Designing an antibody against a CspA family cold shock protein

A lone tryptophan sits on a strand of the target, a CspA family cold shock protein from Actinomycetes, with other aromatic residues nearby and arginine-rich loops alongside. The binder is an antibody Fv. Every structure and binding effect described here comes from computation, and none is measured.

Target: MPDEALLTGAVKWFHRDRGYGFITRDDGGPDVFLHYSALPDSCRNAFRRRIVDTAQRVQFRVIQERKGPLAAEVQLLAGGTK

Starting design: VH: QVQLVQSGAEVKKPGSSVKVSCKASGGTSDDYELSWVRQAPGQGLEWMGWILSIIDLTNYAQKFQGRVIITADESSNTAYMELNSLKSEDTAVYYCAKYPILTPDAPEDEDPYDSLIWGQGTMVTVSS VL: DIVLTQTPLSLPVSLGDQASISCRSSQSLLDDDGDNYLHWYLQKPGQSPKLLIYKASNRASGVPDRFSGSGSGTDFTLKISRVEAEDLGVYFCSQSDFDTPQTFGAGTKLELK

This is the structural model for those sequences.
Amino acid sequence: MPDEALLTGAVKWFHRDRGYGFITRDDGGPDVFLHYSALPDSCRNAFRRRIVDTAQRVQFRVIQERKGPLAAEVQLLAGGTK
Amino acid sequence: QVQLVQSGAEVKKPGSSVKVSCKASGGTSDDYELSWVRQAPGQGLEWMGWILSIIDLTNYAQKFQGRVIITADESSNTAYMELNSLKSEDTAVYYCAKYPILTPDAPEDEDPYDSLIWGQGTMVTVSS
Amino acid sequence: DIVLTQTPLSLPVSLGDQASISCRSSQSLLDDDGDNYLHWYLQKPGQSPKLLIYKASNRASGVPDRFSGSGSGTDFTLKISRVEAEDLGVYFCSQSDFDTPQTFGAGTKLELK
């Protein structure tokens, strides 16, 4: 049973048109792929697109896939959304 | 120069299945966003489904849910679309279209839609 | 699903004419970032679609300035100021959304009179 602590970091960039970006980890690990499907519903704009701004502070888990680390269970931290 | 090369035309009987391939050539990464779109003769474009290969996430149009399977093989840079239980109204040209995945250190593209690449199309004819 | 309705379905022209094609959406395509997620493609016979206009009014690279897009919300227009022979074919509007299927209009065939 994996017992992973939640990680923290900041959105490095998020491409609004393609629905993905990357997170820079606070612990210095490799950048983590962020797909819009991992974002909470509170990130939905009026057009139901889930988006997040550059530098947004986040809490997340990492899933190690064969193709690289990806973010899961993302929550926004400090300073509100948008 | 990245190109999408699709498998050749197929003639199928009703009730059978077809599997169309879409190979990226000249690319440097097997990670991509890829859609399958079809066009019946003299008709408009119809989106079938999409795969985000980096996380193996698929999304299918409701019309095709249960009949379409989209997969990717990272070792060969090839995506596949399989359509089951074929009917005569499935006669169409099938296209793949893709965006390559941006890397963490690459800046955002200035024009997100200019990097969209279409395959040449695969004619699938369903006739008895 | 978002429905896109194109008019006309067939547009006969003479070379040098101005052409205008309409696309109407069943829901607003205007996002809170100020962009309209409506795109225009041209498909010539035997070819795959080619992007002309993205986000209602932006010309894709290499698209001549005789093509222009306009509109917002639910009503969009593609104009060609002077039709040339290479402009003949079928024009599609399309909308994009991450969470829902992309949809296309039925197409407008631009053809010689």
């Amino acid at each position: 049973m994996p017992d992973e602590a939640l990680l923290t970091g900041a959105v490095k960039w998020f491409h609004r048109d393609r629905g993905y970006g990357f997170i820079t980890r606070d612990d210095g690990g490799p950048d983590v792929f962020l797909h819009y499907s991992a974002l909470p519903d509170s990130c939905r704009n009026a057009f139901r697109r889930r988006i997040v701004d550059t530098a947004q502070r986040v809490q997340f888990r990492v899933i190690q896939e064969r193709k690289g680390p990806l973010a899961a269970e993302v929550q926004l931290l400090a300073g509100g959304t948008k | 120069q990245v190109q999408l090369v699709q498998s050749g035309a197929e003639v199928k009987k009703p009730g059978s299945s077809v599997k169309v391939s879409c190979k990226a050539s000249g690319g440097t990464s097997d990670d991509y966003e890829l859609s399958w779109v079809r066009q019946a003769p003299g008709q408009g474009l119809e989106w079938m489904g999409w795969i985000l290969s980096i996380i193996d996430l698929t999304n299918y149009a409701q019309k095709f849910q249960g009949r379409v399977i989209i997969t990717a093989d990272e070792s060969s840079n090839t995506a596949y679309m399989e359509l089951n239980s074929l009917k005569s109204e499935d006669t169409a040209v099938y296209y793949c279209a893709k965006y390559p995945i941006l890397t963490p250190d690459a800046p955002e593209d200035e024009d997100p839609y200019d990097s969209l690449i279409w395959g040449q199309g695969t004619m699938v004819t369903v006739s008895s | 699903d978002i429905v896109l309705t194109q008019t006309p379905l067939s547009l006969p022209v003479s070379l040098g004419d101005q052409a205008s094609i309409s696309c109407r959406s069943s829901q607003s395509l205007l996002d809170d970032d100020g962009d309209n997620y409506l795109h225009w493609y041209l498909q010539k016979p035997g070819q795959s679609p080619k992007l002309l206009i993205y986000k209602a009014s932006n010309r894709a690279s290499g698209v001549p300035d005789r093509f222009s897009g306009s509109g917002s919300g639910t009503d969009f227009t593609l104009k060609i100021s002077r039709v040339e022979a290479e402009d003949l074919g079928v024009y599609f509007c399309s909308q994009s959304d991450f969470d829902t299927p992309q949809t296309f209009g039925a197409g407008t065939k631009l053809e010689l009179k």

Binder residues carry the prefix H: (heavy chain) or L: (light chain), and residues without a prefix belong to the target. Numbering runs sequentially along each chain. At the start, CDR-H2 lies against Phe33 and His35, CDR-H3 covers Trp13, Tyr20 and Phe22, and the light chain faces Asp17, Tyr36 and the loop from Arg44 to Arg50. Each trial modifies the best design so far and is compared with it.

1. Problem: How does predicted affinity change with tyrosine in place of L:Phe98, in CDR-L3? Solution: It holds steady. Either ring lies against Asp17, Arg18, Gly19, Tyr36 and Arg49. The new hydroxyl allows a hydrogen bond to the Arg50 backbone, but this brings no clear benefit here, and the starting design stays.

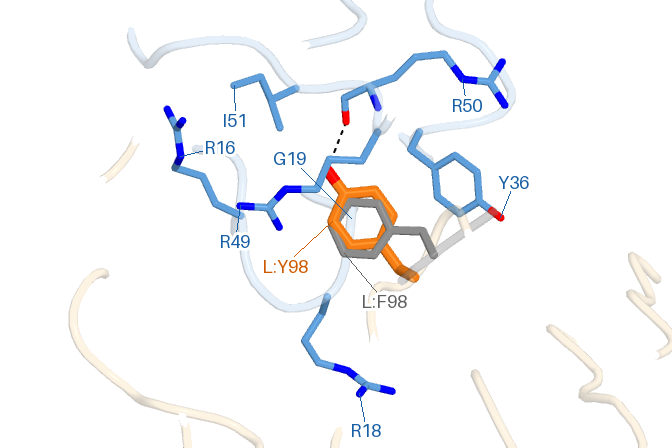
Tyrosine in place of L:Phe98 near Tyr36, Arg49 and Arg50, with the old side chain gray, the new one orange and target residues blue. Each close-up shows one of several predicted models, with close polar atoms joined by dashes; a bond that most other predictions lack is treated as absent in the text.

2. Problem: Does methionine in place of L:Leu29, with asparagine in place of L:Asp31, do anything to binding? Solution: Not really; the CDR-L1 pair is predicted to be neutral. Methionine gives up leucine's faint touch on Phe47. Asparagine still hydrogen-bonds to Asn45 and rests against Phe47, but loses the salt bridge to Arg49, which may therefore be dispensable. Neither replacement is kept.

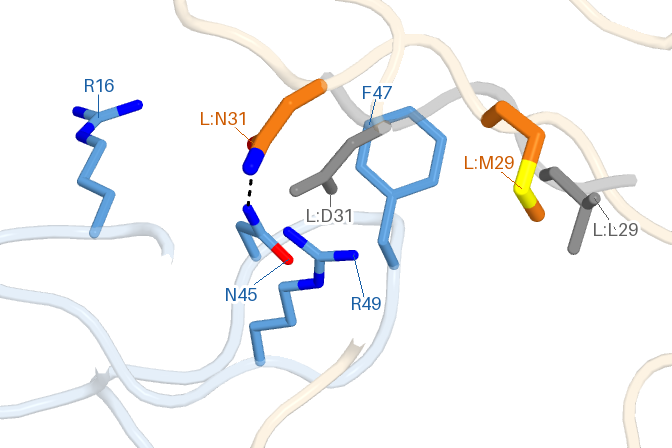
Methionine in place of L:Leu29 and asparagine in place of L:Asp31, with Asn45, Phe47 and Arg49.

3. Problem: Does proline in place of H:Glu108, with glutamate in place of L:Asp99, make a weaker binder? Solution: No, a stronger one is predicted, and both are carried forward. In CDR-H3, the old glutamate only grazes Trp13 and Phe14, whereas proline's ring settles against Trp13 and His15. In CDR-L3, the longer acid keeps the salt bridges to Arg44 and Arg50, adds contact with Arg49, and trades a hydrogen bond to Tyr36 for one to the Arg50 backbone. This trial alone cannot divide the credit.

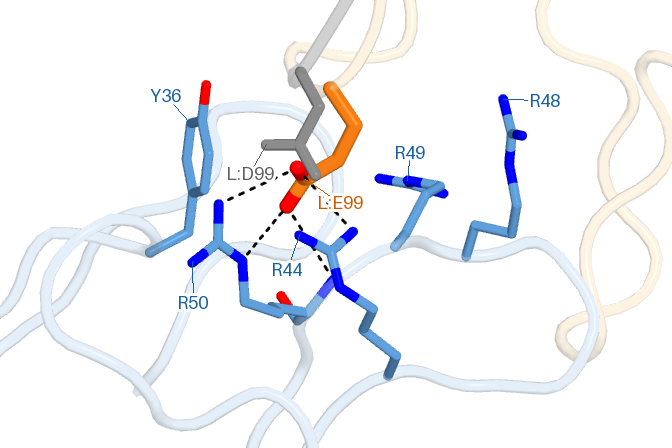
Glutamate in place of L:Asp99, with Tyr36, Arg44, Arg49 and Arg50.

4. Problem: On this new background, how does tyrosine in place of L:Phe98 affect recognition of the target? Solution: Predicted recognition improves, and the tyrosine is kept. Here phenylalanine lacks its earlier contacts with Gly19 and Arg49. Tyrosine restores them and again bonds to the Arg50 backbone. Since the same replacement is neutral in trial 1, its value seems to depend on its surroundings, perhaps on the neighbouring L:Glu99.

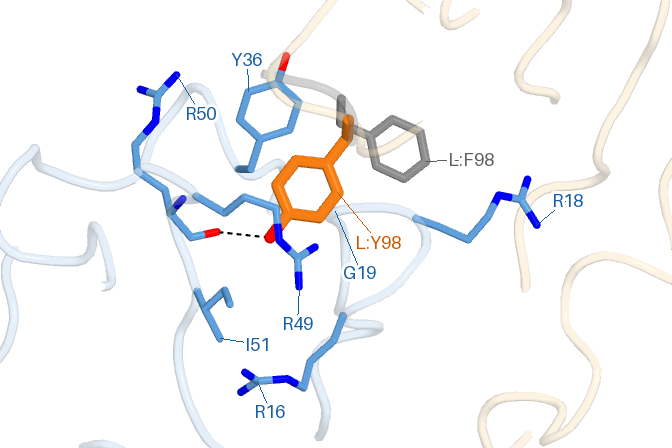
Tyrosine in place of L:Phe98, with Arg18, Gly19, Tyr36, Arg49 and Arg50.

5. Problem: Suppose only variants that improve binding are worth making. Does valine in place of H:Ile54 qualify? Solution: It does not; predicted binding is flat, and isoleucine stays. Both branched, nonpolar side chains lean on Phe33 from CDR-H2, so isoleucine's extra carbon appears to add little.

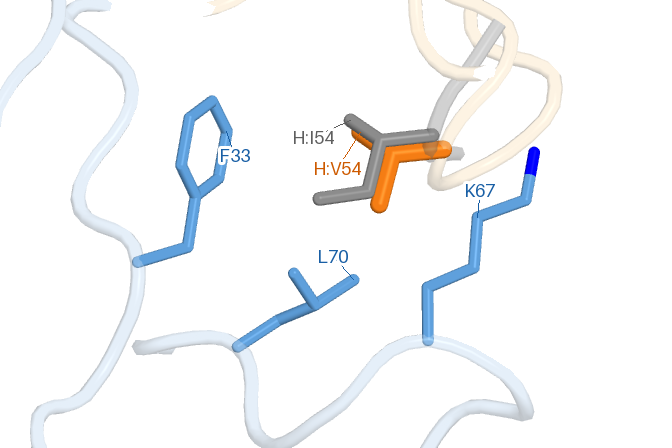
Valine in place of H:Ile54, with Phe33, Lys67 and Leu70.

6. Problem: What happens to predicted affinity with phenylalanine in place of H:Ile101 and glycine in place of L:Glu99? Solution: It falls, and the pair is dropped. The bulkier phenylalanine in CDR-H3 fails to keep isoleucine's contact with Tyr20. Glycine forfeits the salt bridges to Arg44 and Arg50, and its backbone bonds to Tyr36 while L:Tyr98 loses that bond. The missing charge is a plausible cause, but either replacement could contribute.

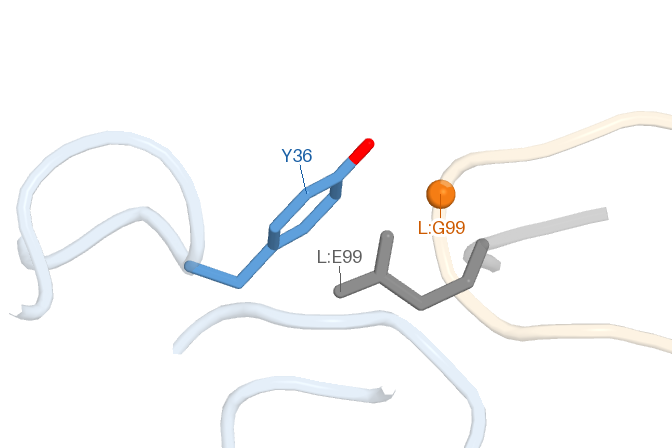
Glycine in place of L:Glu99 beside Tyr36, with the old binder laid onto the new pose.

7. Problem: Does arginine in place of H:Pro108 alter binding at all? Solution: Hardly, according to the prediction, so proline remains. Arginine lies against Trp13 but lets go of His15. Such different side chains performing alike suggests that this position has no strict need for proline.

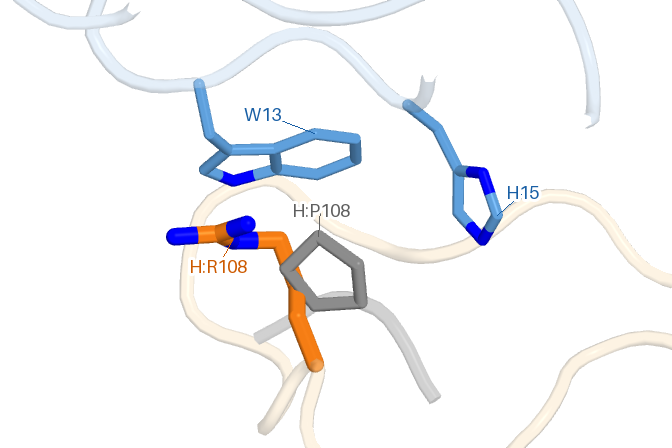
Arginine in place of H:Pro108, with Trp13 and His15.

8. Problem: Does phenylalanine in place of H:Leu57, in CDR-H2, weaken the binder? Solution: No, predicted binding is unchanged, and leucine stays. Leucine only brushes His35 and Ser37, while the larger ring meets both and Tyr36 as well. Covering more of this patch apparently earns nothing by itself.

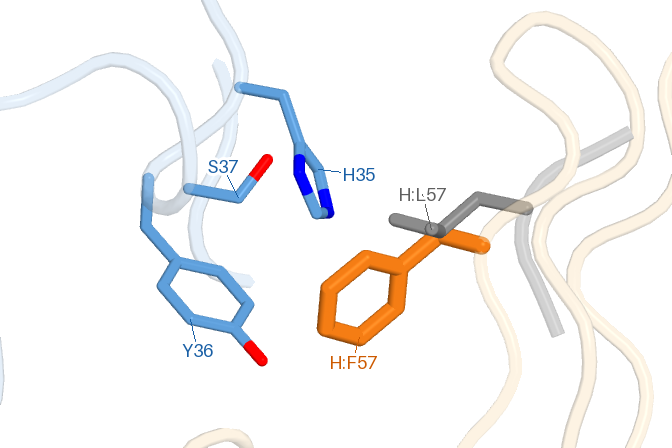
Phenylalanine in place of H:Leu57, with His35, Tyr36 and Ser37.

9. Problem: What does tyrosine in place of L:Asp97, in CDR-L3, mean for recognition? Solution: Recognition is predicted to suffer, so aspartate stays. Tyrosine keeps the contact with Arg49 and adds Phe47, but L:Glu99 loses its own contact with Arg49, and H:Pro108 parts from His15. The ring may disturb its neighbours, and it removes a negative charge that probably suits this arginine-rich loop.

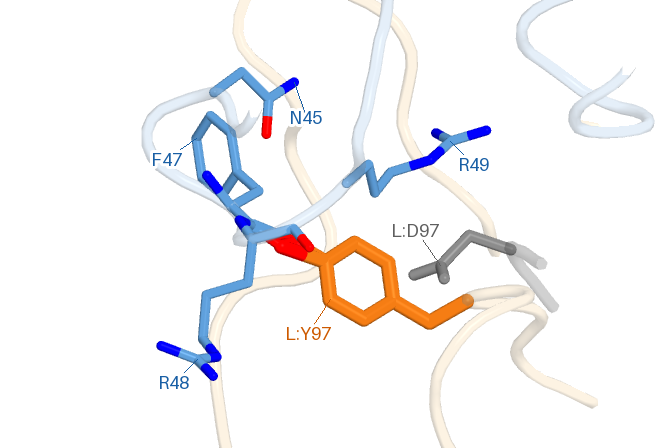
Tyrosine in place of L:Asp97, with Phe47, Arg48 and Arg49.

10. Problem: If only gains count, does threonine in place of H:Pro112 make the cut? Solution: No; computed binding stays level, and proline is retained. Proline rests against His15 and Asp17 from CDR-H3, whereas threonine merely skims His15 and Arg18. The snugger contact seems to contribute little.

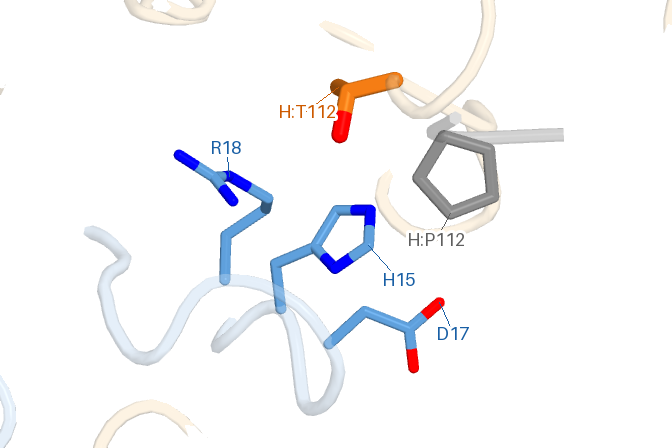
Threonine in place of H:Pro112, with His15, Asp17 and Arg18.

11. Problem: How does predicted affinity respond to valine in place of H:Ile101? Solution: It stays about the same, and isoleucine is kept. The shorter side chain only just reaches Tyr20 and Arg18, though the adjacent H:Leu102 gains contact with Tyr20 and may compensate. This tolerance hints that losing the Tyr20 contact is not the main trouble in trial 6.

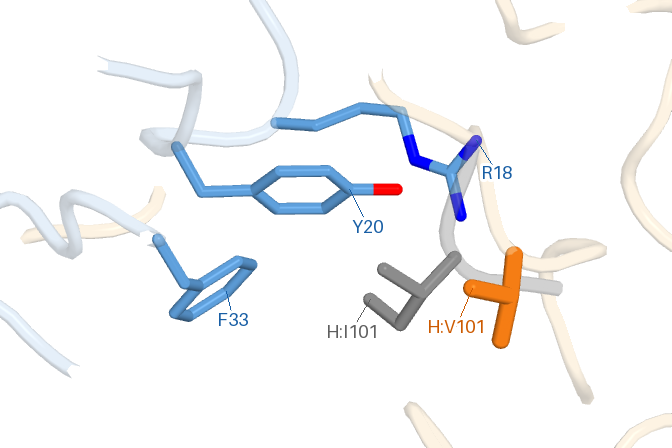
Valine in place of H:Ile101, with Arg18, Tyr20 and Phe33.

12. Problem: Does asparagine in place of H:Asp31, in CDR-H1, make any difference to binding? Solution: None of note is predicted, so aspartate stays. Its salt bridge to Lys67 becomes a hydrogen bond, and H:Ser53 gains a hydrogen bond to the same lysine. Neutral polar partners appear to serve Lys67 about as well as a charged one.

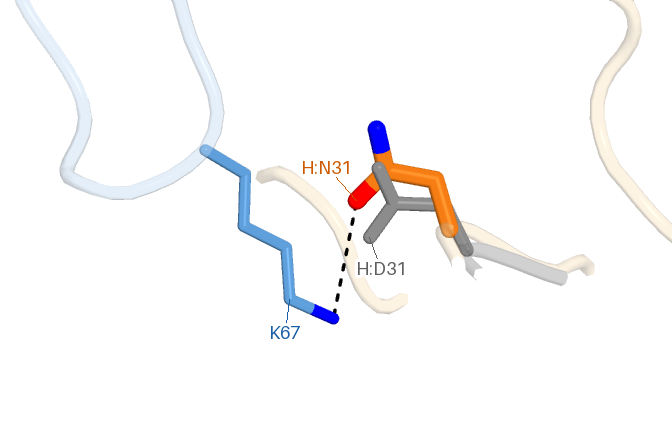
Asparagine in place of H:Asp31, beside Lys67.

13. Problem: Is the binder weaker with phenylalanine in place of L:Leu30, in CDR-L1? Solution: No, modelled binding is much the same, and leucine remains. Two aromatic rings could in principle stack, but phenylalanine, like leucine, makes only glancing contact with Phe47. The position seems too peripheral for extra bulk to matter.

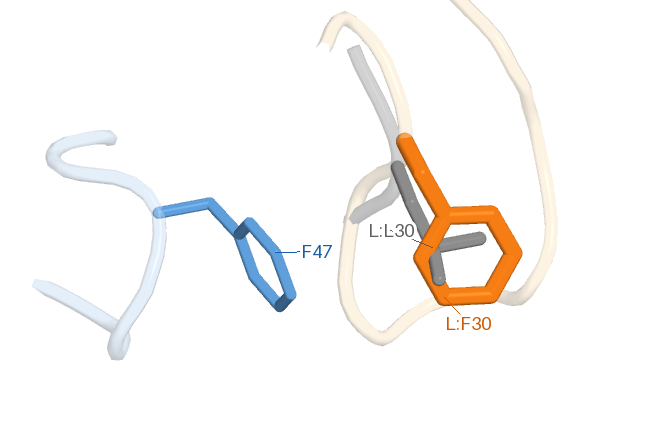
Phenylalanine in place of L:Leu30, near Phe47.

14. Problem: How well is the target recognised with glutamate in place of L:Asp33, in CDR-L1? Solution: Predicted recognition looks essentially the same, and aspartate is retained. Both acids lie against Arg16 and form a salt bridge with it. That long, flexible side chain can presumably accommodate either length.

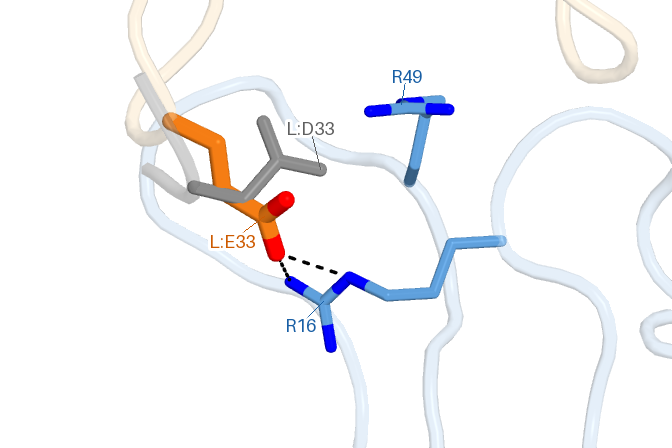
Glutamate in place of L:Asp33, with Arg16 and Arg49.

15. Problem: Would aspartate in place of L:Glu99 earn a place among variants that improve binding? Solution: It would not; predicted binding goes down, so glutamate stays. Aspartate keeps the same links to Tyr36, Arg44, Arg49 and Arg50, so the contacts do not explain the loss. Glutamate's extra reach may allow better geometry. Because this reversal isolates position 99, it suggests that glutamate contributes to the gain in trial 3.

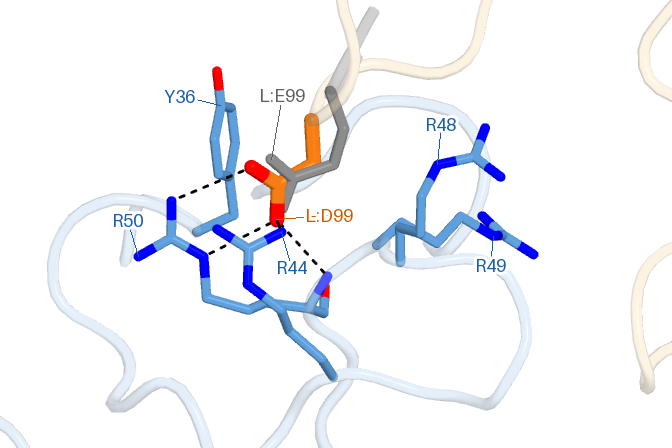
Aspartate in place of L:Glu99, with Tyr36, Arg44, Arg49 and Arg50.

16. Problem: What change in predicted affinity follows from proline in place of H:Leu57? Solution: Very little, and leucine is kept. Proline gives up even the light contact with His35 and Ser37. Together with trial 8, this implies that neither adding nor removing contact here matters much.

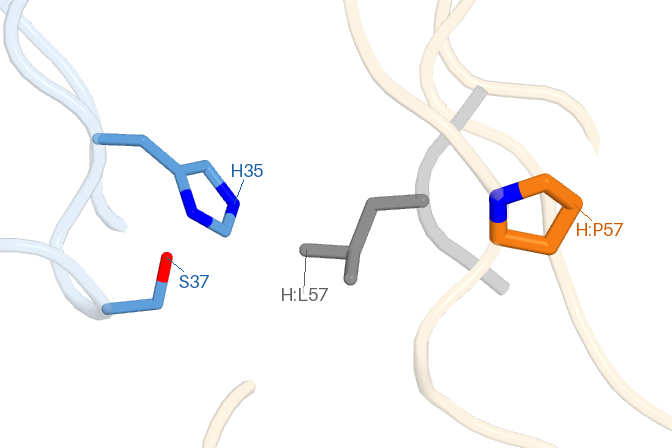
Proline in place of H:Leu57, with His35 and Ser37.

17. Problem: Does aspartate in place of L:Ser96, in CDR-L3, have any effect on binding? Solution: Yes, it is predicted to strengthen it, and it is kept. Serine has no lasting contact with the target, whereas aspartate forms a salt bridge with Arg18. CDR-L1 also rearranges its contacts: L:Asp32 gains hydrogen bonds to the backbone of Ala46 and Phe47, while it and L:Asp31 lose salt bridges to Arg16. The new charge pair is the likeliest cause, though the rearrangement may help.

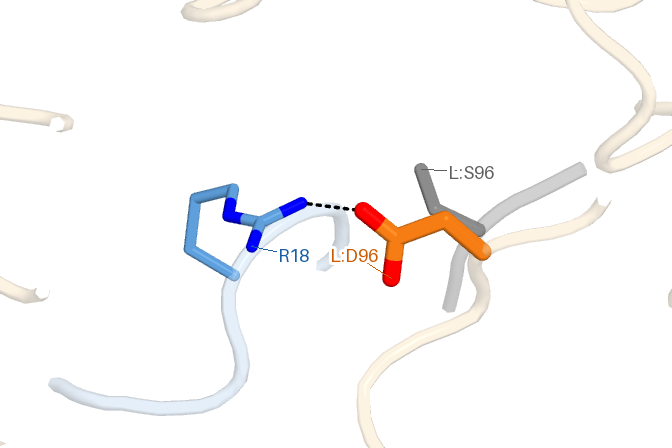
Aspartate in place of L:Ser96, beside Arg18.

The best design overall comes from trial 17 and differs from the start by carrying H:Pro108, L:Asp96, L:Tyr98 and L:Glu99. It is predicted to bind far better than the starting design, although confidence in its modelled interface is only moderate.

Final design: VH: QVQLVQSGAEVKKPGSSVKVSCKASGGTSDDYELSWVRQAPGQGLEWMGWILSIIDLTNYAQKFQGRVIITADESSNTAYMELNSLKSEDTAVYYCAKYPILTPDAPPDEDPYDSLIWGQGTMVTVSS VL: DIVLTQTPLSLPVSLGDQASISCRSSQSLLDDDGDNYLHWYLQKPGQSPKLLIYKASNRASGVPDRFSGSGSGTDFTLKISRVEAEDLGVYFCSQDDYETPQTFGAGTKLELK

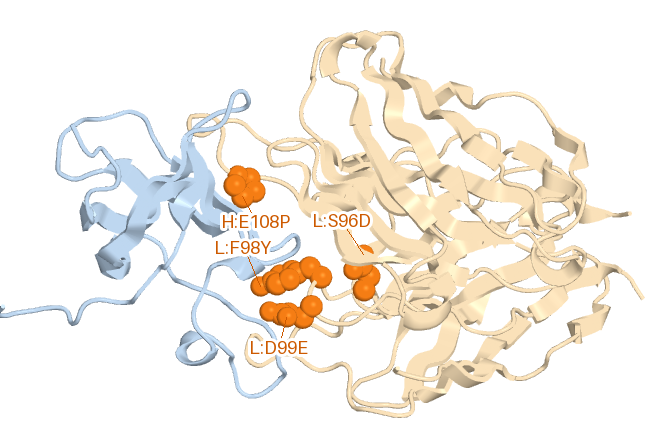
The whole final complex, with the target pale blue, the binder pale orange and side chains that differ from the start as orange spheres.

For this target, the predictions favor an acidic CDR-L3 facing the arginines. They favor aspartate at L:96 for Arg18, aspartate at L:97, which pairs with Arg48 in the final model, and glutamate at L:99 for Arg44 and Arg50. With that glutamate present, tyrosine is preferred at L:98, where it both fits against the target and bonds to its backbone.

On the aromatic face, the models keep nonpolar heavy-chain residues: H:Leu52, H:Ile54 and H:Ile55 against Phe33, and H:Leu102, H:Pro104, H:Pro107 and H:Pro108 around Trp13. Most of these are never varied, so their importance is inferred from structure alone.

The predictions offer little reward for extra bulk at H:57 or L:30, and they argue against tyrosine at L:97, the shorter acid at L:99, and glycine at L:99 combined with phenylalanine at H:101.